# Fitting a nanobody to the helical face of Cmr5

This site poses a problem of mixed chemistry. Greasy valine, isoleucine and leucine side chains sit on helices among arginines, lysines and glutamates, beside a loop that offers backbone hydrogen bonds. A binder has to cover the nonpolar parts without stranding the charges. The target is the CRISPR type III-B/RAMP module-associated protein Cmr5 from Methanomicrobiales, and the binder is a nanobody (VHH).

Target sequence: MPKNNVLTRNQVRAKIAYNLVSSPEAKGDKDYPKLAKKFPALVHTCGLAQAIAFVRAKEGDTGTVYLNHLSSVMGRSRNDLEERSHSALLPEYQRLSLEAIESASWIKRYAEALLKESEP

Starting nanobody: QVQLVESGGGLVQPGGSLRLSCAASGINLAAYDAGWYRQAPGKQRELVARSLLVGPPEYADSVKGRFTISRDNDKSTVYLQMNSLKPEDTAVYYCNIQRVLSEDPDGANSWGQGTQVTVSS

Modelled complex:
């Protein structure tokens, strides 16, 4: 019997992203929306590995929360995401980067819709 | 480093109620299926209830109508309300979480250490 009401992989990612952006750890962190909005562009500008390294180096606790969220939307542990961003060969690295951009785009979309940024 | 800590177990008379809690740290439950399993001495661990990210909760036939699973993603906590308890419900109850999307064939399963539930006069 075929399964009814099965969501696509992308719909599942969107659901996870919505839940995570709605969480107290995202809503209670006024710097999270800034990071969520800029991360897709960071990947475009610097590549995935450098974007992750920037977040780890510069974003503190907010960066940790964000990378946990991103990896969860991608269906990976944070450690797996970070390790593969350094070690994956080109075909896997390109696929990983596309997964990260698509997942980060969902997070950005919901951050724009649901969260308020900290004052400049 | 996911950690699951169960609580709420104890000794209760037949017909009584207990509420189990499973506090998850190191993760946000919003990306996970969560569940309760139980194991009586000399028996295999069996599913009791699952709270799915997508879809309705699932229950073992033996507990339908008596047990209710729920979750609070904001508190990273899974609950099992157990009503109309029977002696055959006596077991160690384990919390389990599983990542819904997994690029790892084994999935990301995590288990708690368990909490004892004893139903006896």
């Amino acid at each position: 019997m075929p399964k009814n009401n099965v969501l696509t992989r992308n719909q599942v990612r969107a659901k996870i992203a919505y839940n995570l952006v709605s969480s107290p750890e995202a809503k209670g962190d006024k710097d999270y929306p800034k990071l969520a909005k800029k991360f897709p562009a960071l990947v475009h500008t610097c590549g995935l590995a450098q974007a992750i390294a920037f977040v780890r180096a510069k974003e503190g606790d907010t960066g940790t929360v964000y990378l946990n969220h991103l990896s969860s939307v991608m269906g990976r542990s944070r450690n797996d995401l970070e390790e593969r961003s350094h070690s994956a060969l080109l075909p896997e690295y390109q696929r990983l980067s596309l997964e990260a951009i698509e997942s980060a785009s969902w997070i950005k979309r919901y951050a724009e819709a649901l969260l308020k940024e900290s004052e400049p | 480093q996911v950690q699951l800590v169960e609580s709420g177990g104890g000794l209760v008379q037949p017909g009584g109620s207990l509420r189990l809690s499973c506090a998850a740290s190191g993760i946000n439950l919003a990306a996970y299926d969560a569940g309760w399993y139980r194991q009586a001495p000399g028996k295999q661990r069996e599913l009791v209830a699952r709270s799915l990210l997508v879809g309705p909760p699932e229950y073992a036939d033996s507990v339908k109508g008596r047990f209710t699973i729920s979750r609070d993603n904001d508190k990273s906590t899974v609950y099992l309300q157990m009503n109309s308890l029977k002696p055959e419900d006596t077991a160690v109850y384990y919390c389990n979480i599983q990542r819904v999307l997994s690029e790892d064939p084994d999935g990301a399963n995590s288990w708690g250490q368990g909490t004892q539930v004893t139903v006896s006069s």

The structures and the direction of every binding change are computed, and none is confirmed by measurement. Numbering runs sequentially along each chain and follows no antibody scheme. Each step edits the template, meaning the best design so far, and is judged against it.

At the start, the binder's CDR1 lies across target Ile16 and Leu20, CDR2 touches Leu7 and Ile16, and CDR3 reaches from Arg9 to the loop at Gly75 and Arg76. In the binder's framework, Asp74 rests on target Pro24.

## CDR1 beside target Asn19 and Leu20

The first step is Ala30Thr, and the predicted verdict is an impaired binder. The binder's Ala30 rests against target Leu20, whereas the threonine variant cannot be placed on the target with confidence. A branched side chain may be awkward this close to the helix, but there is no reliable structure to check that against.

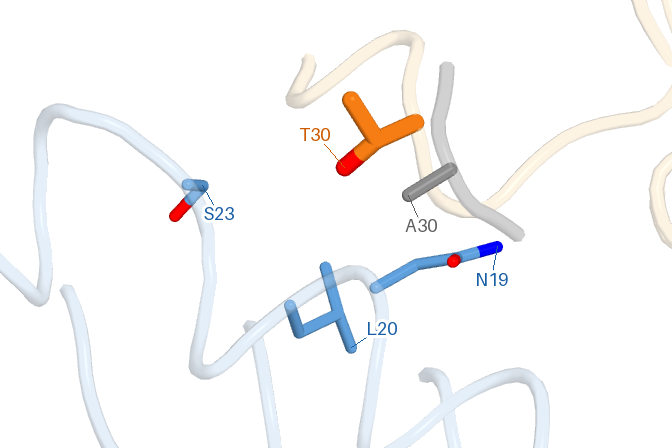
Ala30Thr near target Asn19, Leu20 and Ser23, with the old side chain in gray, the new one in orange and target residues in blue. Each close-up shows one of several predicted models, with close polar atoms joined by dashes; some don't hold up in repeat predictions, and the text doesn't count them.

Put simply, Ala30Gly is predicted to make the binder stick more tightly. The methyl contact with target Leu20 gives way to a hydrogen bond from the binder's backbone to target Asn19. In CDR3, Arg99 gains a hydrogen bond to the backbone of target Arg76 and contact with Ser77, while Leu101 reaches target Arg9. My inference is that removing the side chain lets CDR1 settle against the helix. Gly30 goes into the template.

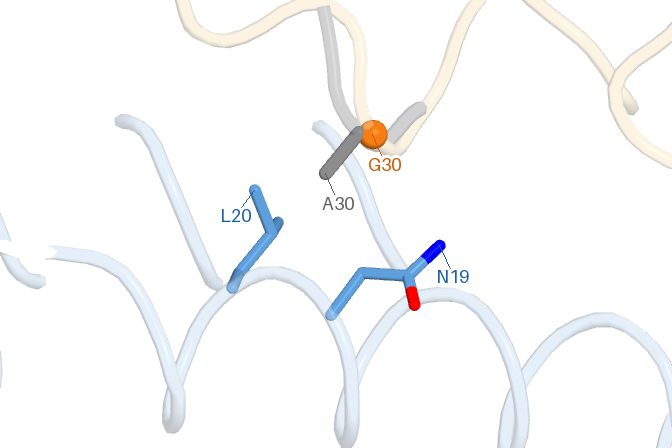
Ala30Gly beside target Asn19 and Leu20.

## The three loops around target Lys15 to Leu20

If we introduce Leu53Val and Val100Ala together, we can expect tighter binding. In CDR2, the shorter Val53 leaves target Ile16 for Lys15, whose hydrocarbon stem is a reasonable partner for valine. Position 100 in CDR3 only grazes the target before and after. The binder's Ala31 loses its hold on Ile16, and Arg99 eases off the target loop, so the contacts do not readily explain the gain. Both edits are carried forward.

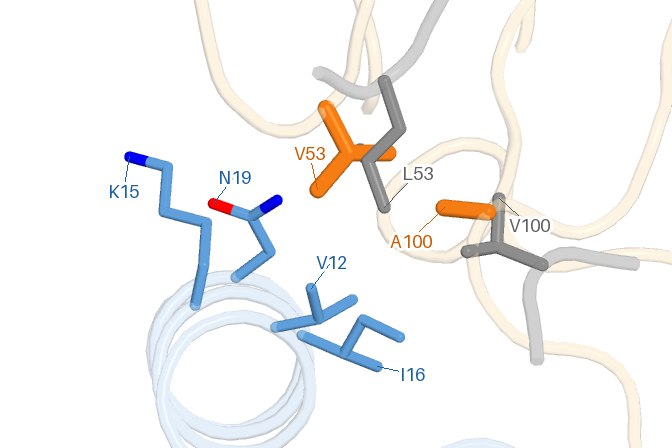
Leu53Val and Val100Ala with target Val12, Lys15, Ile16 and Asn19.

With Gly30Asp and Arg99Asn, the binder is predicted to perform far worse than the template, and no dependable bound arrangement emerges. In the template, Gly30 bonds to target Asn19, while Arg99 at this point just brushes the target loop. Aspartate would bring a charge close to target Leu20, which seems unfavorable, but either edit could contribute.

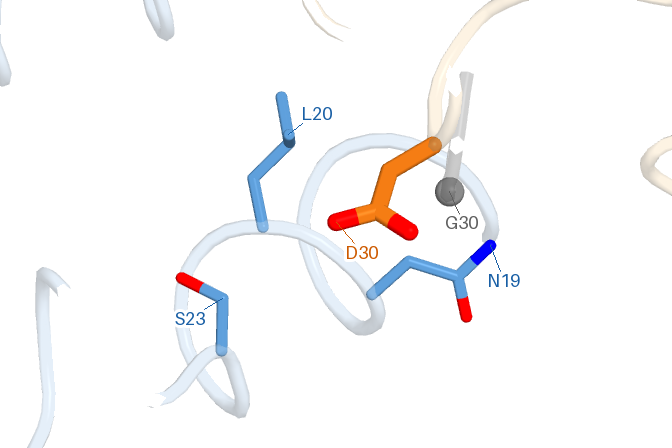
Gly30Asp near target Asn19, Leu20 and Ser23.

Upon Asn28Leu and Gln98Lys, the complex is predicted to form more readily. The binder's Asn28 touches target Leu20 and hydrogen-bonds to Glu25. Leucine gives up that bond but spreads across Leu20, Asn68 and His69, and the binder's Ala31 regains target Ile16. Position 98 has no lasting target contact as either residue. Broader nonpolar packing is the likelier explanation, although the edits are not separated. Both join the template.

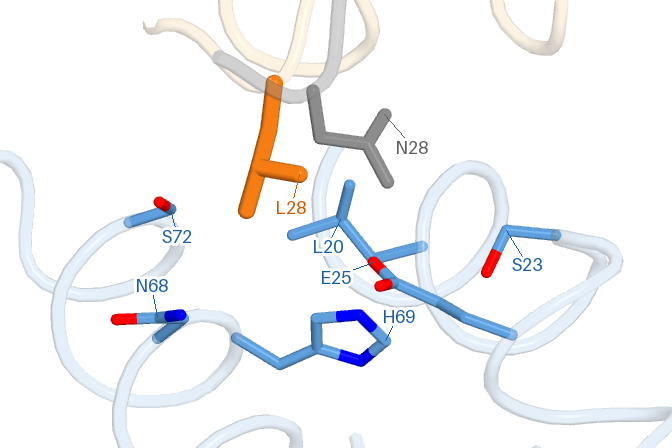
Asn28Leu among target Leu20, Glu25, Asn68 and His69.

Next come Val53Leu and Asp106Pro, for which the computed verdict is an impaired binder. Leu53 moves from target Lys15 back to Ile16, and position 106 in CDR3 stays off the target. The binder's Leu101 gains contacts, but Glu103 loses its salt bridge to target Arg9 and its packing on Arg76. The result agrees with a preference for valine at 53, though proline could also be reshaping CDR3.

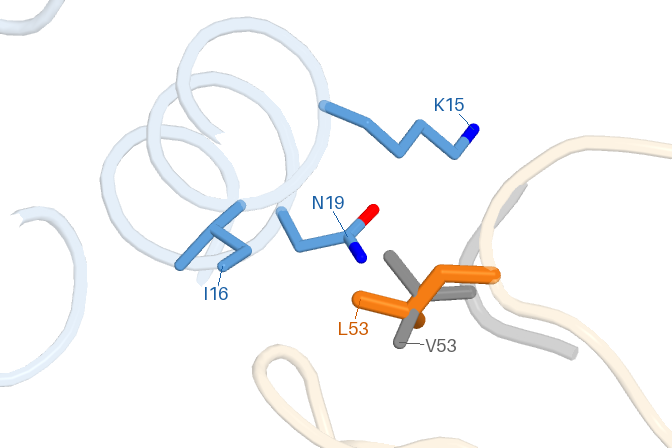
Val53Leu beside target Lys15, Ile16 and Asn19.

## CDR1 and CDR3 between the helices and the Arg76 loop

Ala31Glu with Leu101Ile is predicted to make the binder stick far less tightly. Glu31 keeps alanine's contact with target Ile16 and adds packing and a hydrogen bond to Ser72. Ile101 keeps leucine's contacts with target Arg9 and Arg13 and adds Val12. On paper these are gains, but one hydrogen bond may not repay the cost of stripping water from a carboxylate beside an isoleucine.

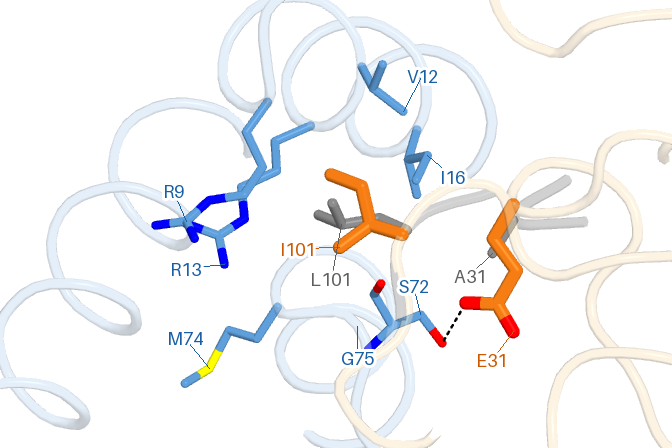
Leu101Ile and Ala31Glu with target Arg9, Val12, Arg13, Ile16 and Ser72.

If we introduce Gly30Gln and Arg99Leu, the prediction is much looser binding. Gln30 keeps the backbone bond to target Asn19 and adds packing on Asn19 and Leu20. In the current template, the binder's Arg99 again hydrogen-bonds to the backbone of target Arg76, and leucine retains only the packing there. The binder's Asp74 and Glu103 also come away from target Pro24 and Arg76, respectively. The lost bond and the added bulk at 30 are both plausible causes.

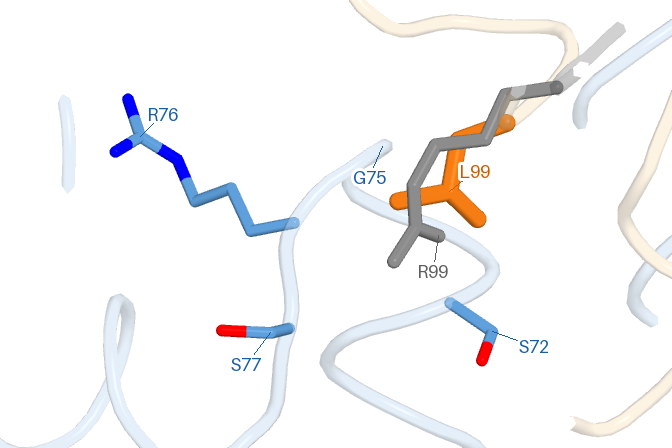
Arg99Leu by target Ser72, Gly75, Arg76 and Ser77.

The form carrying Leu28Lys and Leu101Ile is expected to perform worse than the template. Lys28 still touches target Leu20, but trades Asn68 and His69 for a salt bridge with Glu25. Ile101 again adds target Val12, and the binder's Glu103 gains a salt bridge to target Arg13. Exposed ion pairs compete with water and may be worth less than leucine's packing. Since Ile101 appears in two losing pairs, it may also carry a cost.

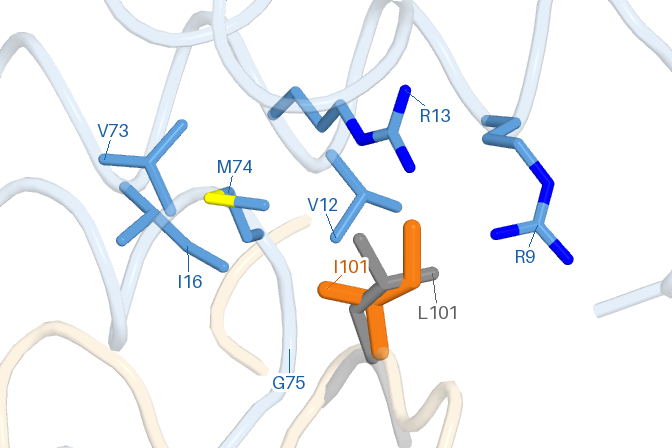
Leu101Ile near target Arg9, Val12, Arg13 and Ile16.

Upon Ser102Tyr, the complex is predicted to form less readily. The binder's Ser102 only skims target Gly75, and tyrosine finds no consistent partner. That small change hardly explains the loss, so an effect on the shape of CDR3 is just a guess.

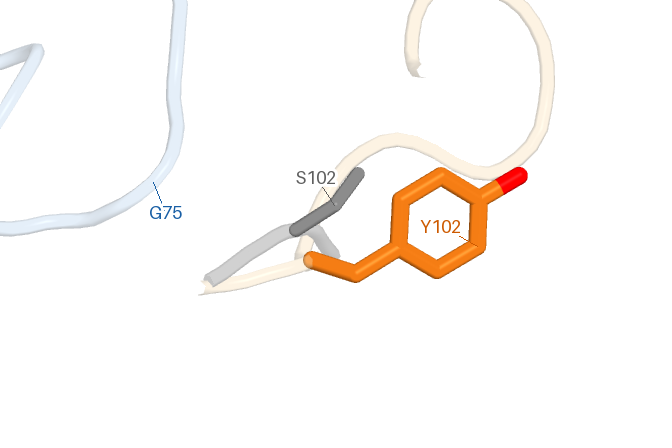
Ser102Tyr near target Gly75.

For Leu28Val plus Arg99Tyr, the predicted verdict is a severely impaired binder. Valine reaches target Leu20 but falls short of Asn68 and His69. Tyr99 preserves the bond to the backbone of target Arg76, while its packing shifts to Ser72. The binder's Leu101 leaves target Arg13 and picks up Val12, Ile16 and Gly75, and Glu103 leaves Arg76. Keeping that one hydrogen bond is evidently not enough to protect this pair of edits.

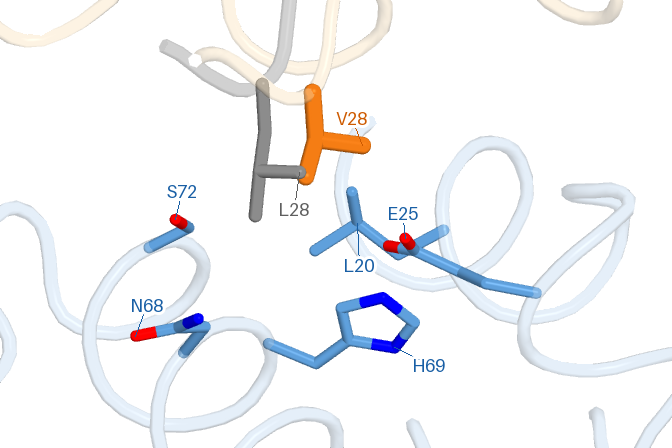
Leu28Val with target Leu20, Glu25, Asn68 and His69.

Put simply, Leu28His with Ser102Leu is predicted to weaken the binder's grip sharply. His28 keeps only target Leu20, and Leu102 loses serine's light touch on target Gly75, which the binder's Glu103 now contacts. Like asparagine, lysine and valine, histidine misses target Asn68 and His69. That suggests leucine's particular shape matters at 28, though the edit at 102 may share the blame.

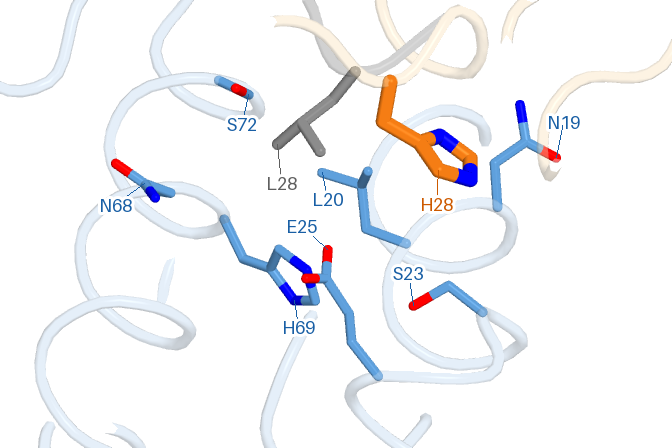
Leu28His among target Leu20, Glu25, Asn68 and His69.

If we introduce Ala31Leu and Ser102Ala, we can expect far looser binding. The template's Ala31 sits on target Ile16 and its Ser102 skims Gly75, but the variant yields no trustworthy complex. Taken with the glutamate result, this hints that position 31 prefers a small residue, although neither replacement is tested alone.

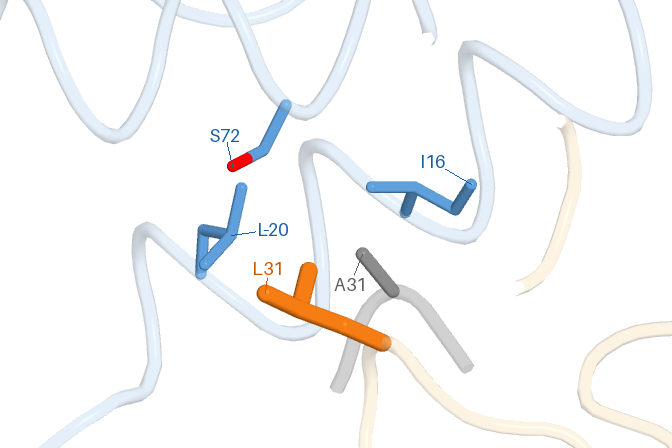
Ala31Leu near target Ile16, Leu20 and Ser72.

## CDR1 and CDR2 along the Gln11 to Leu20 helix

The Gly30His and Val54Phe form is predicted to perform worse than the template. His30 packs against target Asn19 and Leu20 but lacks glycine's backbone bond. In CDR2, Phe54 keeps target Val12 and Lys15 while exchanging Leu7 for Gln11, a more polar neighbor. The binder's Leu101 gains target Val12 and Ile16, and Glu103 slips off Arg76. The two larger side chains may be shifting how the binder sits.

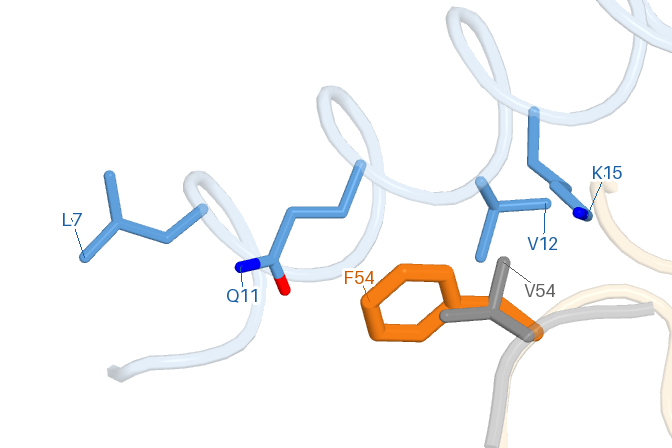
Val54Phe against target Leu7, Gln11, Val12 and Lys15.

## CDR3 and CDR1 around the Arg76 loop and Asn19

Upon Arg99Asn alone, the complex is predicted to form less readily. Asparagine loses both the packing on target Arg76 and the bond to its backbone, and merely brushes Gly75. The binder's Glu103 also leaves Arg76, and new Leu101 contacts with target Val12, Ile16 and Gly75 do not compensate. Arginine's combination of reach and hydrogen bonding probably suits this loop. The loss is smaller than with Gly30Asp alongside, which hints that the aspartate adds harm, though that step uses an earlier template.

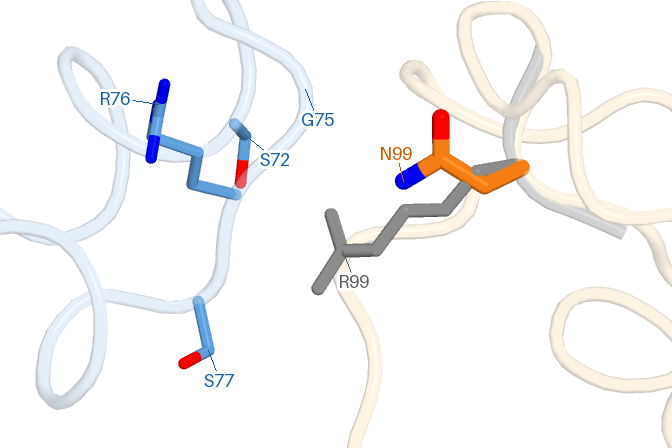
Arg99Asn by target Ser72, Gly75, Arg76 and Ser77.

For Glu103Asp, the computed verdict is an equivalent binder. The shorter acid keeps the salt bridge to target Arg9. It gives up packing on Arg76 but also moves away from the like charge of target Glu99, while the binder's Leu101 gains target Val12 and Ile16. These changes may roughly cancel, and the template keeps Glu103.

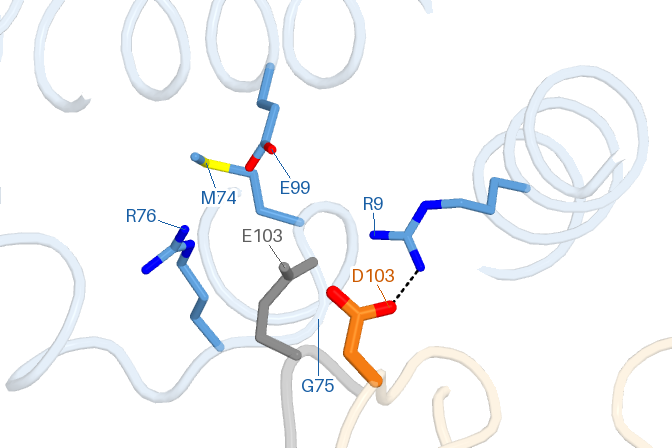
Glu103Asp among target Arg9, Gly75, Arg76 and Glu99.

Gly30Lys with Ala100Gly is predicted to make the binder stick much less tightly, and its position on the target becomes uncertain. In the template, Gly30 bonds to target Asn19 and Ala100 has only a glancing contact with Val12. Lysine might crowd the helix and glycine might loosen CDR3, but the two effects cannot be told apart.

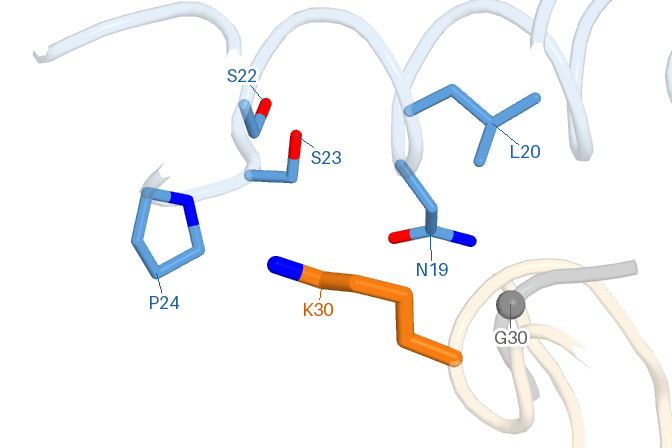
Gly30Lys near target Asn19, Leu20, Ser23 and Pro24.

If we introduce Arg99Tyr and Ser102Asn, the prediction is far looser binding. Here Tyr99 leaves target Arg76, bonding to the backbone of Ser72 and lying against Gly75, while Asn102 makes no persistent contact. The binder's Leu101 moves off target Arg9 and gains Val12 and Ile16, and Glu103 loses Arg76. Both tyrosine variants rearrange the CDR3 contacts, suggesting that the ring is a poor substitute for arginine.

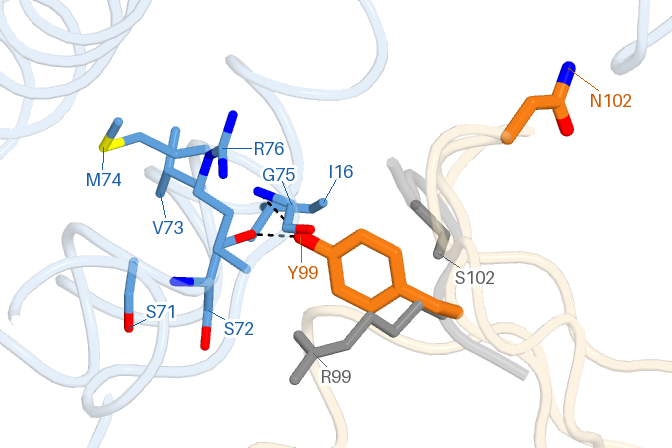
Arg99Tyr and Ser102Asn with target Ile16, Ser72, Gly75 and Arg76.

## What Cmr5 wants from a binder

The best design is the template carrying Asn28Leu, Ala30Gly, Leu53Val, Gln98Lys and Val100Ala. It is predicted to bind far better than the starting nanobody, and its interface is modelled with confidence.

Best design: QVQLVESGGGLVQPGGSLRLSCAASGILLGAYDAGWYRQAPGKQRELVARSLVVGPPEYADSVKGRFTISRDNDKSTVYLQMNSLKPEDTAVYYCNIKRALSEDPDGANSWGQGTQVTVSS

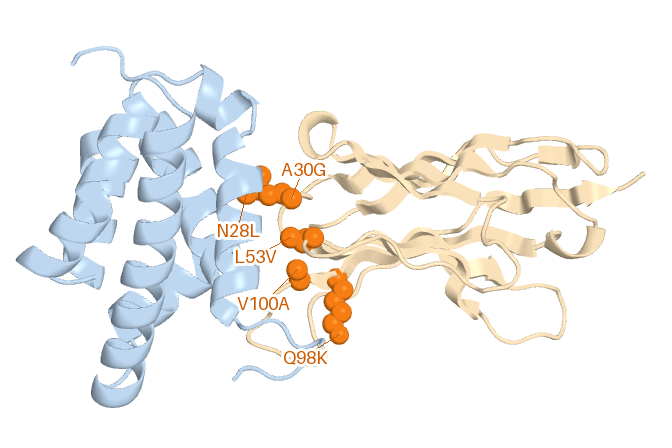
The whole final complex, with the target in pale blue, the binder in pale orange and side chains that differ from the start as orange spheres.

In CDR1, the predictions favor leucine at 28 to span target Leu20, Asn68 and His69, glycine at 30 with its backbone bonded to Asn19, and a small alanine at 31 over Ile16. In CDR2 they favor compact valines at 53 and 54, which between them cover target Leu7, Val12 and Lys15. The framework's Asp74 remains on target Pro24. Of these preferences, only the one for glycine rests on single edits.

In CDR3, they favor arginine at 99 against target Arg76 and its backbone, leucine at 101 along Arg9 and Arg13, serine at 102, and either acid at 103 to pair with Arg9. Lys98 and Ala100 arrive with other edits and have little or no target contact, so their own value is unknown.

The predictions argue against any side chain at 30, bulk or charge at 31, a large residue at 102, and replacing Leu28 or Arg99. They also warn against trusting added contacts alone. Leu101 gains target Val12 and Ile16 in many variants built on the best design, and none of those is predicted to bind more tightly.